Mutating an antibody Fv against a Dyella japonica acetyltransferase

The target, a GCN5 family acetyltransferase from Dyella japonica: MSITVRQATIHELDLVAPLFDAYRVFYGQASDLAAATRFLRERFQHHDAVVMVAIDEEGAGAGFVQLYPFFSSVRMARLYLLNDLFVAPHARRGGVGAALMHEATAFARAVGAVGMTLATAHTNLTAQRLYESLGWKRDEEFREYAIRF

The starting Fv: VH: QVHLVQSGSELKKPGASVKVSCKASGYSIADLTIKWVRQAPGQGLEWMGWISAKRDQSAYAQGFTGRFVFSLDTSVDTAFLEISSLKTEDTGIYYCATQPPPTESERRTGKAGEEVWGRGTLVTVSS VL: QSVLTQPPSASGTPGQSVNISCSGSSSKSELGAVYWYQQLPGTAPKLLIYRNNLRRSGVPDRFSGSKSDTSASLAISGLRSEDEADYYCATHNVITGIKLFGGGTKLTVL

Computed backbone of the complex, before any changes:
Amino acid sequence: MSITVRQATIHELDLVAPLFDAYRVFYGQASDLAAATRFLRERFQHHDAVVMVAIDEEGAGAGFVQLYPFFSSVRMARLYLLNDLFVAPHARRGGVGAALMHEATAFARAVGAVGMTLATAHTNLTAQRLYESLGWKRDEEFREYAIRF
Amino acid sequence: QVHLVQSGSELKKPGASVKVSCKASGYSIADLTIKWVRQAPGQGLEWMGWISAKRDQSAYAQGFTGRFVFSLDTSVDTAFLEISSLKTEDTGIYYCATQPPPTESERRTGKAGEEVWGRGTLVTVSS
Amino acid sequence: QSVLTQPPSASGTPGQSVNISCSGSSSKSELGAVYWYQQLPGTAPKLLIYRNNLRRSGVPDRFSGSKSDTSASLAISGLRSEDEADYYCATHNVITGIKLFGGGTKLTVL
Repeated sequence: MSITVRQATIHELDLVAPLFDAYRVFYGQASDLAAATRFLRERFQHHDAVVMVAIDEEGAGAGFVQLYPFFSSVRMARLYLLNDLFVAPHARRGGVGAALMHEATAFARAVGAVGMTLATAHTNLTAQRLYESLGWKRDEEFREYAIRF
Repeated sequence: QVHLVQSGSELKKPGASVKVSCKASGYSIADLTIKWVRQAPGQGLEWMGWISAKRDQSAYAQGFTGRFVFSLDTSVDTAFLEISSLKTEDTGIYYCATQPPPTESERRTGKAGEEVWGRGTLVTVSS
Repeated sequence: QSVLTQPPSASGTPGQSVNISCSGSSSKSELGAVYWYQQLPGTAPKLLIYRNNLRRSGVPDRFSGSKSDTSASLAISGLRSEDEADYYCATHNVITGIKLFGGGTKLTVL
């Protein structure tokens, strides 16, 4: 499998939206491509996210990663949250996940971010192994707290 | 440049088996994904599925998950489609196709690599 | 199983334009990336357009693709007799990696 990874714009919505819908189904949501498309269109229109898409030799989407911008106040610097990473089932075992991670990291460095963060389930050993193999370090310094409304 | 050369026409009776070959040249089949397409007489095209040696994986479309088996022999750069328990509705032309990686010229101009098709193998199943 | 709907036939005279439509099985169905194939009589299919509007190498500018959320169209301008063929739209299934073809449109020139 030959792939190209690049930053998606609204013009790649047709590639990213089906992948995002499949990603949501993987996490237990009902398929709703129209809603997935509207959500992503809003992210592109509002510049709320950075999306990288992996494109195979046929021009089809093979995977995506979505980054959300935020900041370190102490460092007065930009950070990125790697919120979503998905590789289409048929495209797995082709290095697509690592390629998406490399491009996301390269983007963050190029725009002057001082780091990236992510969270993954304790039980998701496959993703944990991927991230650690790419030099990501588990954070053991801070606790995270959440409140629901 | 990749070329796909398919085996010749087959005439079979219902209940028999057939094995269609698709030989790749100009590129190692181990680095290609080979796709299979059926076209019944006077009908449209149906993607049957694909096989990839590199991913050690294949997938079959709905309707092709039983009697249809894709295989590869990388030592002779040949893909195979085997159809068992042939039925008269299996009559048609069977194409193999692939999308090789783009050449350097194609990458430089931002174009996808050329999709390549075999000329098709006619399989006729008649009682 | 999803169905892509195309008109069974289309026609035009040399020099005119024709559009061939492609739509999903319901009005709520979003289309992913759309591909267009040409099959000349007695030959294997040939990919013309990938990802909605990108022309393959060697495909003349008079072939163009467009897409809305739920439908796609292949436009052929400056129609020529050699354009007489069957035309198929296709979409990609991101789970299986298998394309789904539309039913095809037979284009008659003159």

The site centered on the target's acidic E57–A60 loop, with helical patches around D14–L19, L33–R41 and P89–H90 and the N-terminus nearby. In the starting model, VH K35 and VL K99 formed salt bridges with E58, VH W50 lay against H90, and the VL loops reached across the helices. Antibody residues are labeled VH or VL and numbered sequentially along each chain, and unlabeled residues belong to the target. All structures and effects here are predictions from a model, plausible but never checked by measurement.

The first candidate, VL H92N in CDR-L3, was predicted to be neutral. The histidine had rested against A60, and the smaller asparagine hardly reached it. That contact apparently contributed little, and the starting design remained the current lead.

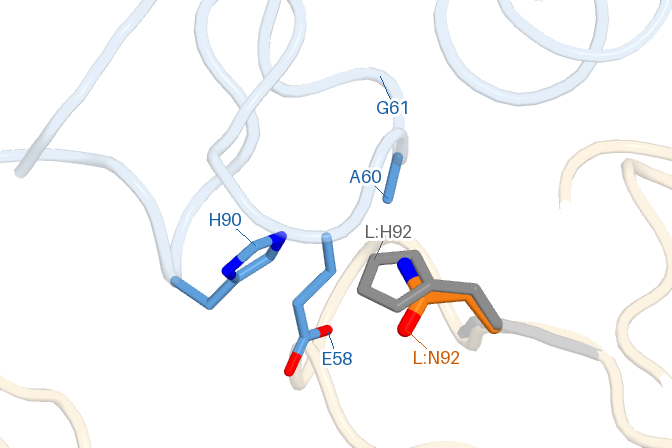
VL H92N near target E58, A60 and H90, with the old side chain in gray, the new one in orange and target residues in blue. Here and below, any dashes link polar atoms that lie close in one sampled model; the text goes by what most predictions agree on, which may be fewer bonds.

VL R51L in CDR-L2 also left predicted affinity about the same. The arginine had formed a salt bridge with E12 and touched L15 and G59, but sat close to the like-charged R6. Leucine kept only L15, while VL A33 picked up contacts with D14. Losing the salt bridge may have been offset by those gains and by relief of the repulsion. The mutation was not kept.

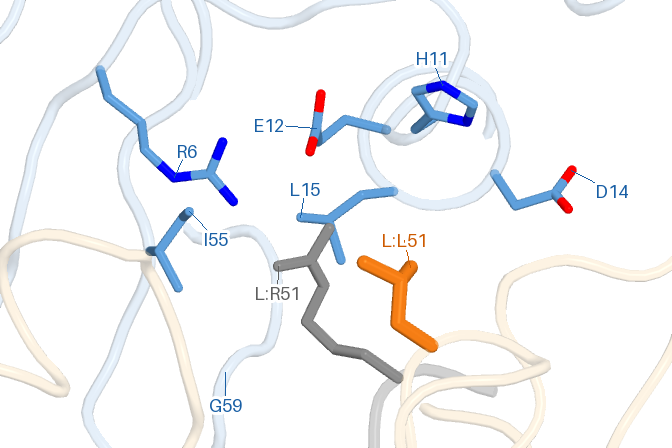
VL R51L with target R6, E12, L15 and G59.

VL G32E in CDR-L1 ranked level with the current lead and was set aside. Glutamate leaned on P18, which glycine had only grazed, and VH R55 gained contacts with R93 and G94. However, VH Q99 lost its hydrogen bond to the E57 backbone and VL D69 lost its salt bridge with R41, so the changes plausibly canceled.

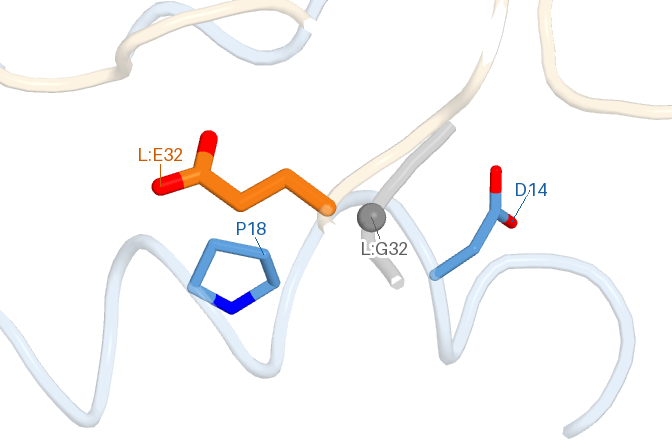
VL G32E beside target D14 and P18.

VH R55Q with VL E30I/A33Y/G97S underperformed badly in silico. Previously, VH R55 had touched M1 and hydrogen-bonded to the H90 backbone, VL E30 had lain against L33 and A34, and the two small residues had sat at the margins of D14/L15 and H90. The mutant could not be placed reliably on the target, leaving no new contacts to interpret and no way to blame one mutation.

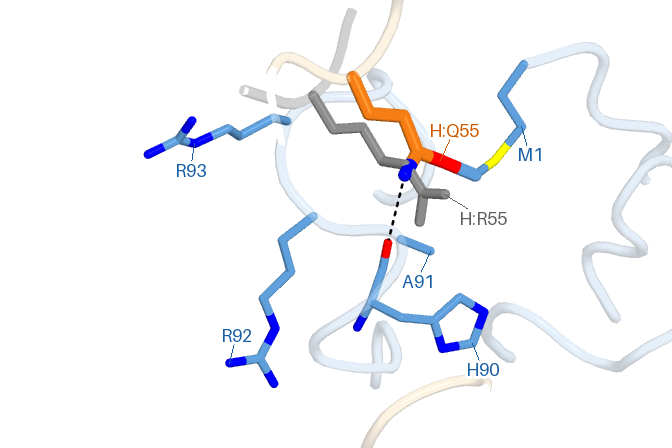
VH R55Q with target M1, H90 and R93.

VH Q99N in CDR-H3 increased predicted affinity and became the current lead. Both amides hydrogen-bonded to the E57 backbone and sat against E57 and E58. Asparagine is one methylene shorter and might hold that arrangement with less flexibility, but the contacts themselves did not explain the gain.

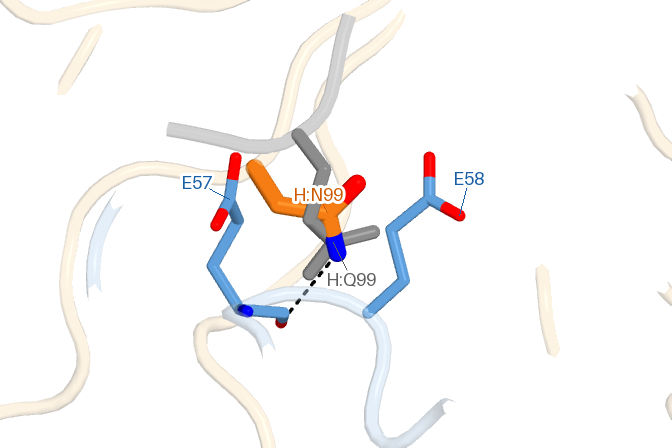
VH Q99N against target E57 and E58.

With VL V94H in CDR-L3, predicted affinity decreased sharply. Valine had covered the nonpolar P18 and L19. Histidine kept P18 and added hydrogen bonds to the P18 backbone and, through its own backbone, to H90, but it lost L19. VH P101 also came away from S2. This helical patch seemed to suit a compact hydrophobic group better than a larger polar ring, so valine stayed.

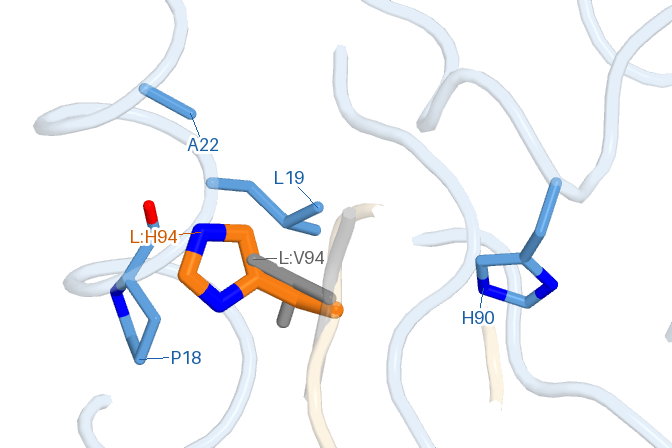
VL V94H with target P18, L19 and H90.

VH Q57K/P102L outperformed the current lead in silico and replaced it. In CDR-H2, lysine hydrogen-bonded to the P89 backbone, which glutamine had only brushed. In CDR-H3, proline had touched just E57, whereas leucine also lay against S2 and I3 and made a backbone hydrogen bond to S2. Replacing proline frees a backbone NH and relaxes the loop, which may have helped it meet the target's N-terminal segment. VH R107 also gained hydrogen bonds to S2 and I3, and VH R55 to H90, though VH P101 lost S2. Neither mutation was tested alone, so the credit belongs to the pair.

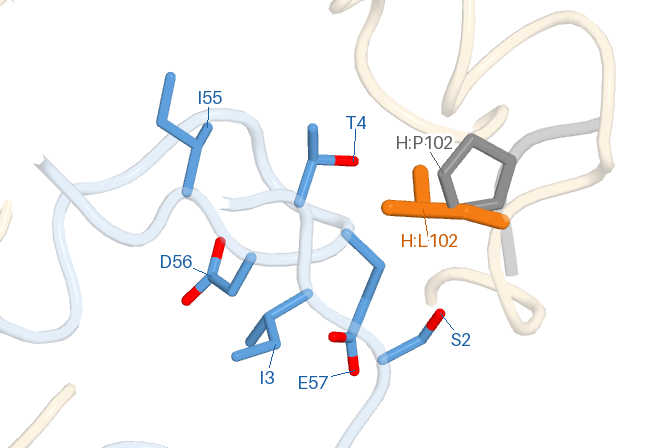
VH P102L with target S2, I3, T4 and E57.

VH R107K with VL G32P ranked higher, and both were carried forward. The CDR-H3 arginine had hydrogen-bonded to S2 and the I3 backbone. Lysine instead lay against T4 and bonded to it through its own backbone, while VH L102 also reached T4 and VH N99 gained a hydrogen bond to the E57 backbone. The proline stayed as marginal to D14, P18 and L33 as glycine had been. Either a better seating of CDR-H3 or a stiffer CDR-L1 could have been responsible.

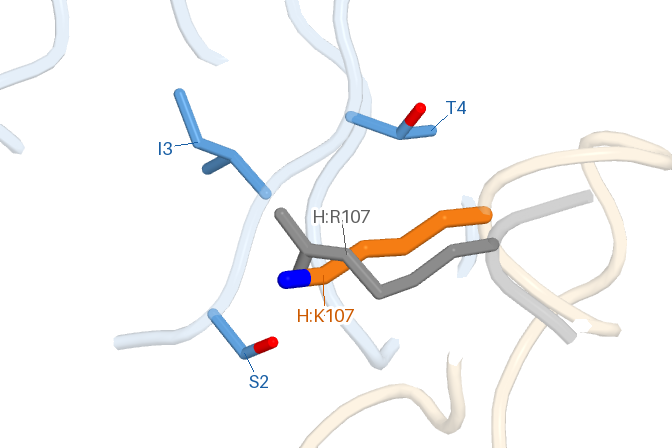
VH R107K alongside target S2, I3 and T4.

VL Y35R in CDR-L1 made no appreciable difference to predicted affinity and was dropped. Tyrosine had hydrogen-bonded to the backbones of E58 and A60. Arginine kept only the E58 bond, and VL A33 gained contact with D14. Although the loop is acidic, the new charge formed no salt bridge, suggesting that this position mainly supplied a hydrogen-bond donor.

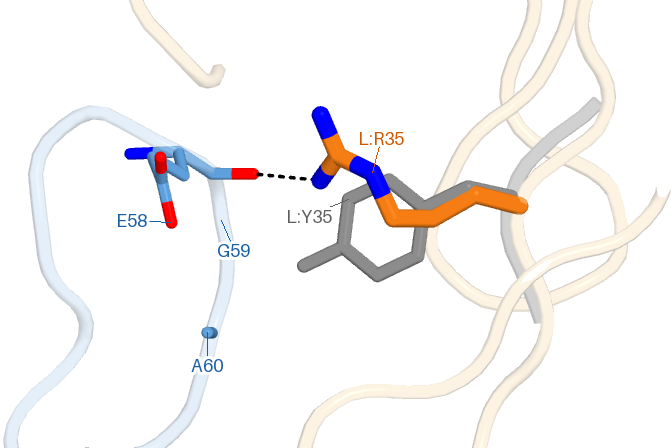
VL Y35R with target E58, G59 and A60.

VH K107S/A112H with VL N52R/G97L was predicted to be strongly deleterious. Locally, it looked attractive: serine kept the T4 contacts, histidine added a hydrogen bond to the E58 backbone, arginine turned a hydrogen bond with D14 into a salt bridge, and leucine settled against H90. Elsewhere, VL R51 gained bonds to H11 and D14 but came close to R6, VH R55 lost M1 and a hydrogen bond to H90, and VH N99 lost a hydrogen bond to E57. The added bulk may have shifted the Fv away from established contacts, though no single mutation could be blamed. None was retained.

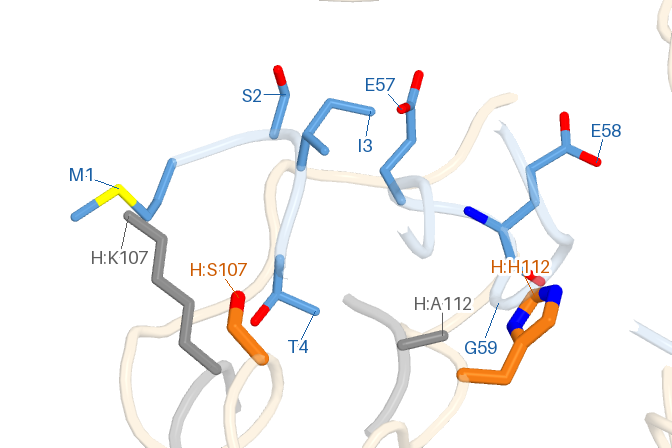
VH K107S/A112H with target T4, E57 and E58.

VH K107Y ranked lower than the current lead. The aromatic ring lay against I3 and T4, but the backbone hydrogen bond to T4 disappeared, along with the VH L102 contact with T4 and a hydrogen bond from VH N99 to E57. The rigid ring probably disturbed the surrounding loop, and lysine was kept.

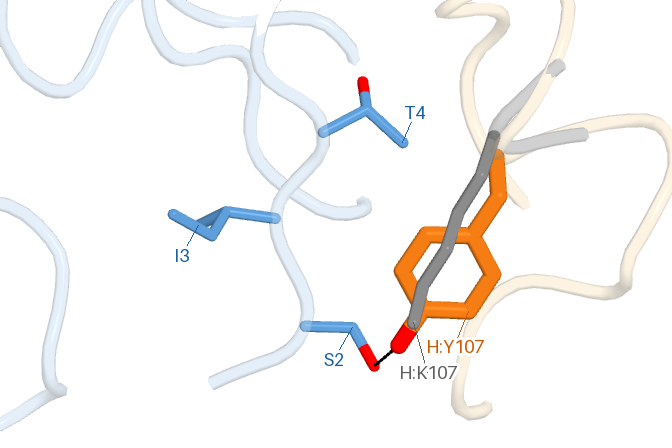
VH K107Y beside target S2, I3 and T4.

VH L102K likewise decreased predicted affinity and was discarded. Lysine kept the backbone bond to S2 and added hydrogen bonds to T4 and the I55 and D56 backbones, but gave up nonpolar contact with I3. VH T109 gained a bond to R6, while VH R55 and VH N99 lost hydrogen bonds to H90 and E57, and VH K35 packed less closely with E58. Partly burying a charge costs desolvation energy, which the new bonds may not have repaid.

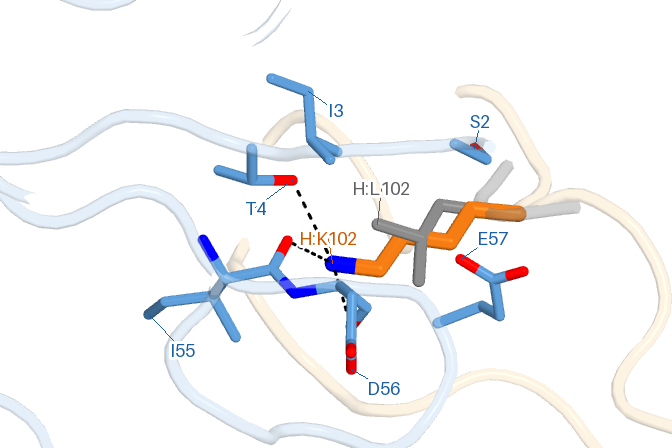
VH L102K with target I3, T4, I55 and D56.

VH G110A/G113S with VL E30Y/N53T was predicted to be beneficial and became the current lead. In CDR-H3, alanine made firm contact with R6, which glycine had scarcely reached, and serine kept the main-chain pairing with E57 while adding another hydrogen bond to that backbone. In CDR-L1, tyrosine extended the contact with L33 and A34 to T37, a largely nonpolar helix face that plausibly suited a ring better than a carboxylate. Neither residue at VL 53 touched the target consistently. VL A33 gained D14, while VH L102 and VH K107 let go of T4, so those T4 contacts were apparently dispensable. The individual contributions could not be separated.

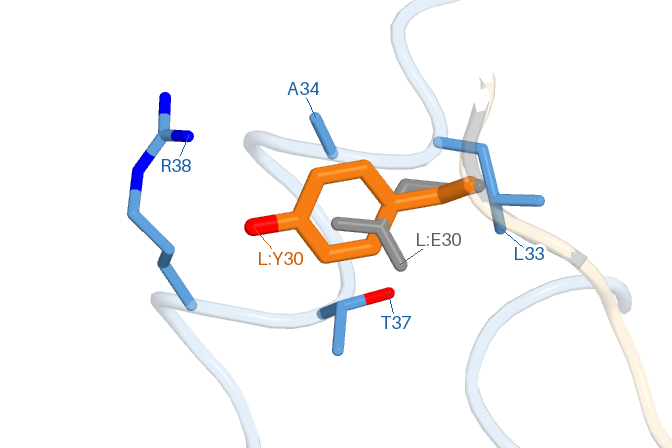
VL E30Y against target L33, A34 and T37.

VL Y50V, in the framework beside CDR-L2, was neutral in silico and was not adopted. Tyrosine had rested on G59, whereas valine only skimmed E58 and G59. The T4 contacts returned, but VL A33 lost D14 and VL R51 lost its salt bridge with E12, which looked like an even trade.

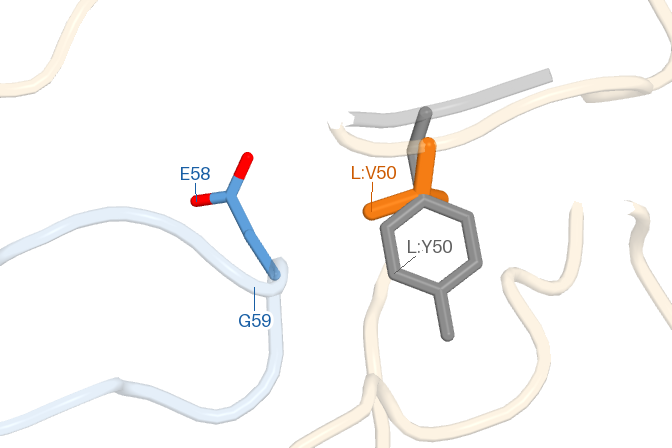
VL Y50V near target E58 and G59.

The best design overall carried VH Q57K/Q99N/P102L/R107K/G110A/G113S and VL E30Y/G32P/N53T. It ranked far higher than the start in silico and had a confidently modeled interface.

Its sequence: VH: QVHLVQSGSELKKPGASVKVSCKASGYSIADLTIKWVRQAPGQGLEWMGWISAKRDKSAYAQGFTGRFVFSLDTSVDTAFLEISSLKTEDTGIYYCATNPPLTESEKRTAKASEEVWGRGTLVTVSS VL: QSVLTQPPSASGTPGQSVNISCSGSSSKSYLPAVYWYQQLPGTAPKLLIYRNTLRRSGVPDRFSGSKSDTSASLAISGLRSEDEADYYCATHNVITGIKLFGGGTKLTVL

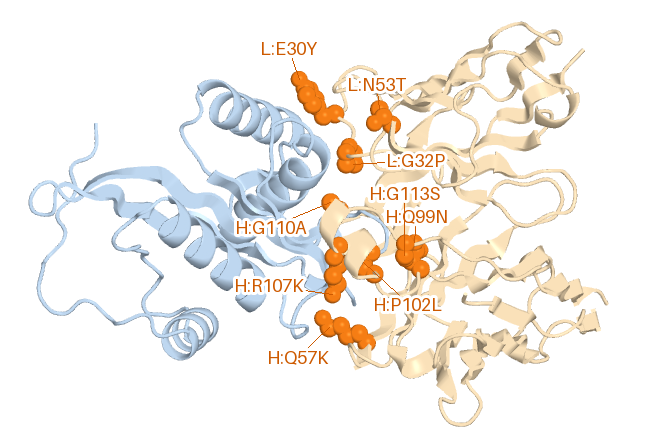
The whole final complex, with the target in pale blue, the Fv in pale orange and side chains that differ from the start as orange spheres.

For this target, the predictions favored short polar side chains bonding to the E57 backbone, namely asparagine at VH 99 and, within a combination, serine at VH 113. They also favored nonpolar cover from valine at VL 94 on P18 and L19 and from leucine at VH 102 beside I3. Lysines at VH 57 and VH 107, alanine at VH 110 and tyrosine at VL 30 were supported only as parts of combinations. The VH K35 and VL K99 salt bridges to E58 and the VH W50 and VH R55 contacts with H90 persisted in the best design, although none was tested alone. VL 35, 50, 51 and 92 each tolerated the substitution tried. The predictions argued against histidine at VL 94, lysine at VH 102 and tyrosine at VH 107, and more broadly against adding polar contacts at the expense of hydrophobic cover or the existing bonds to E57 and H90.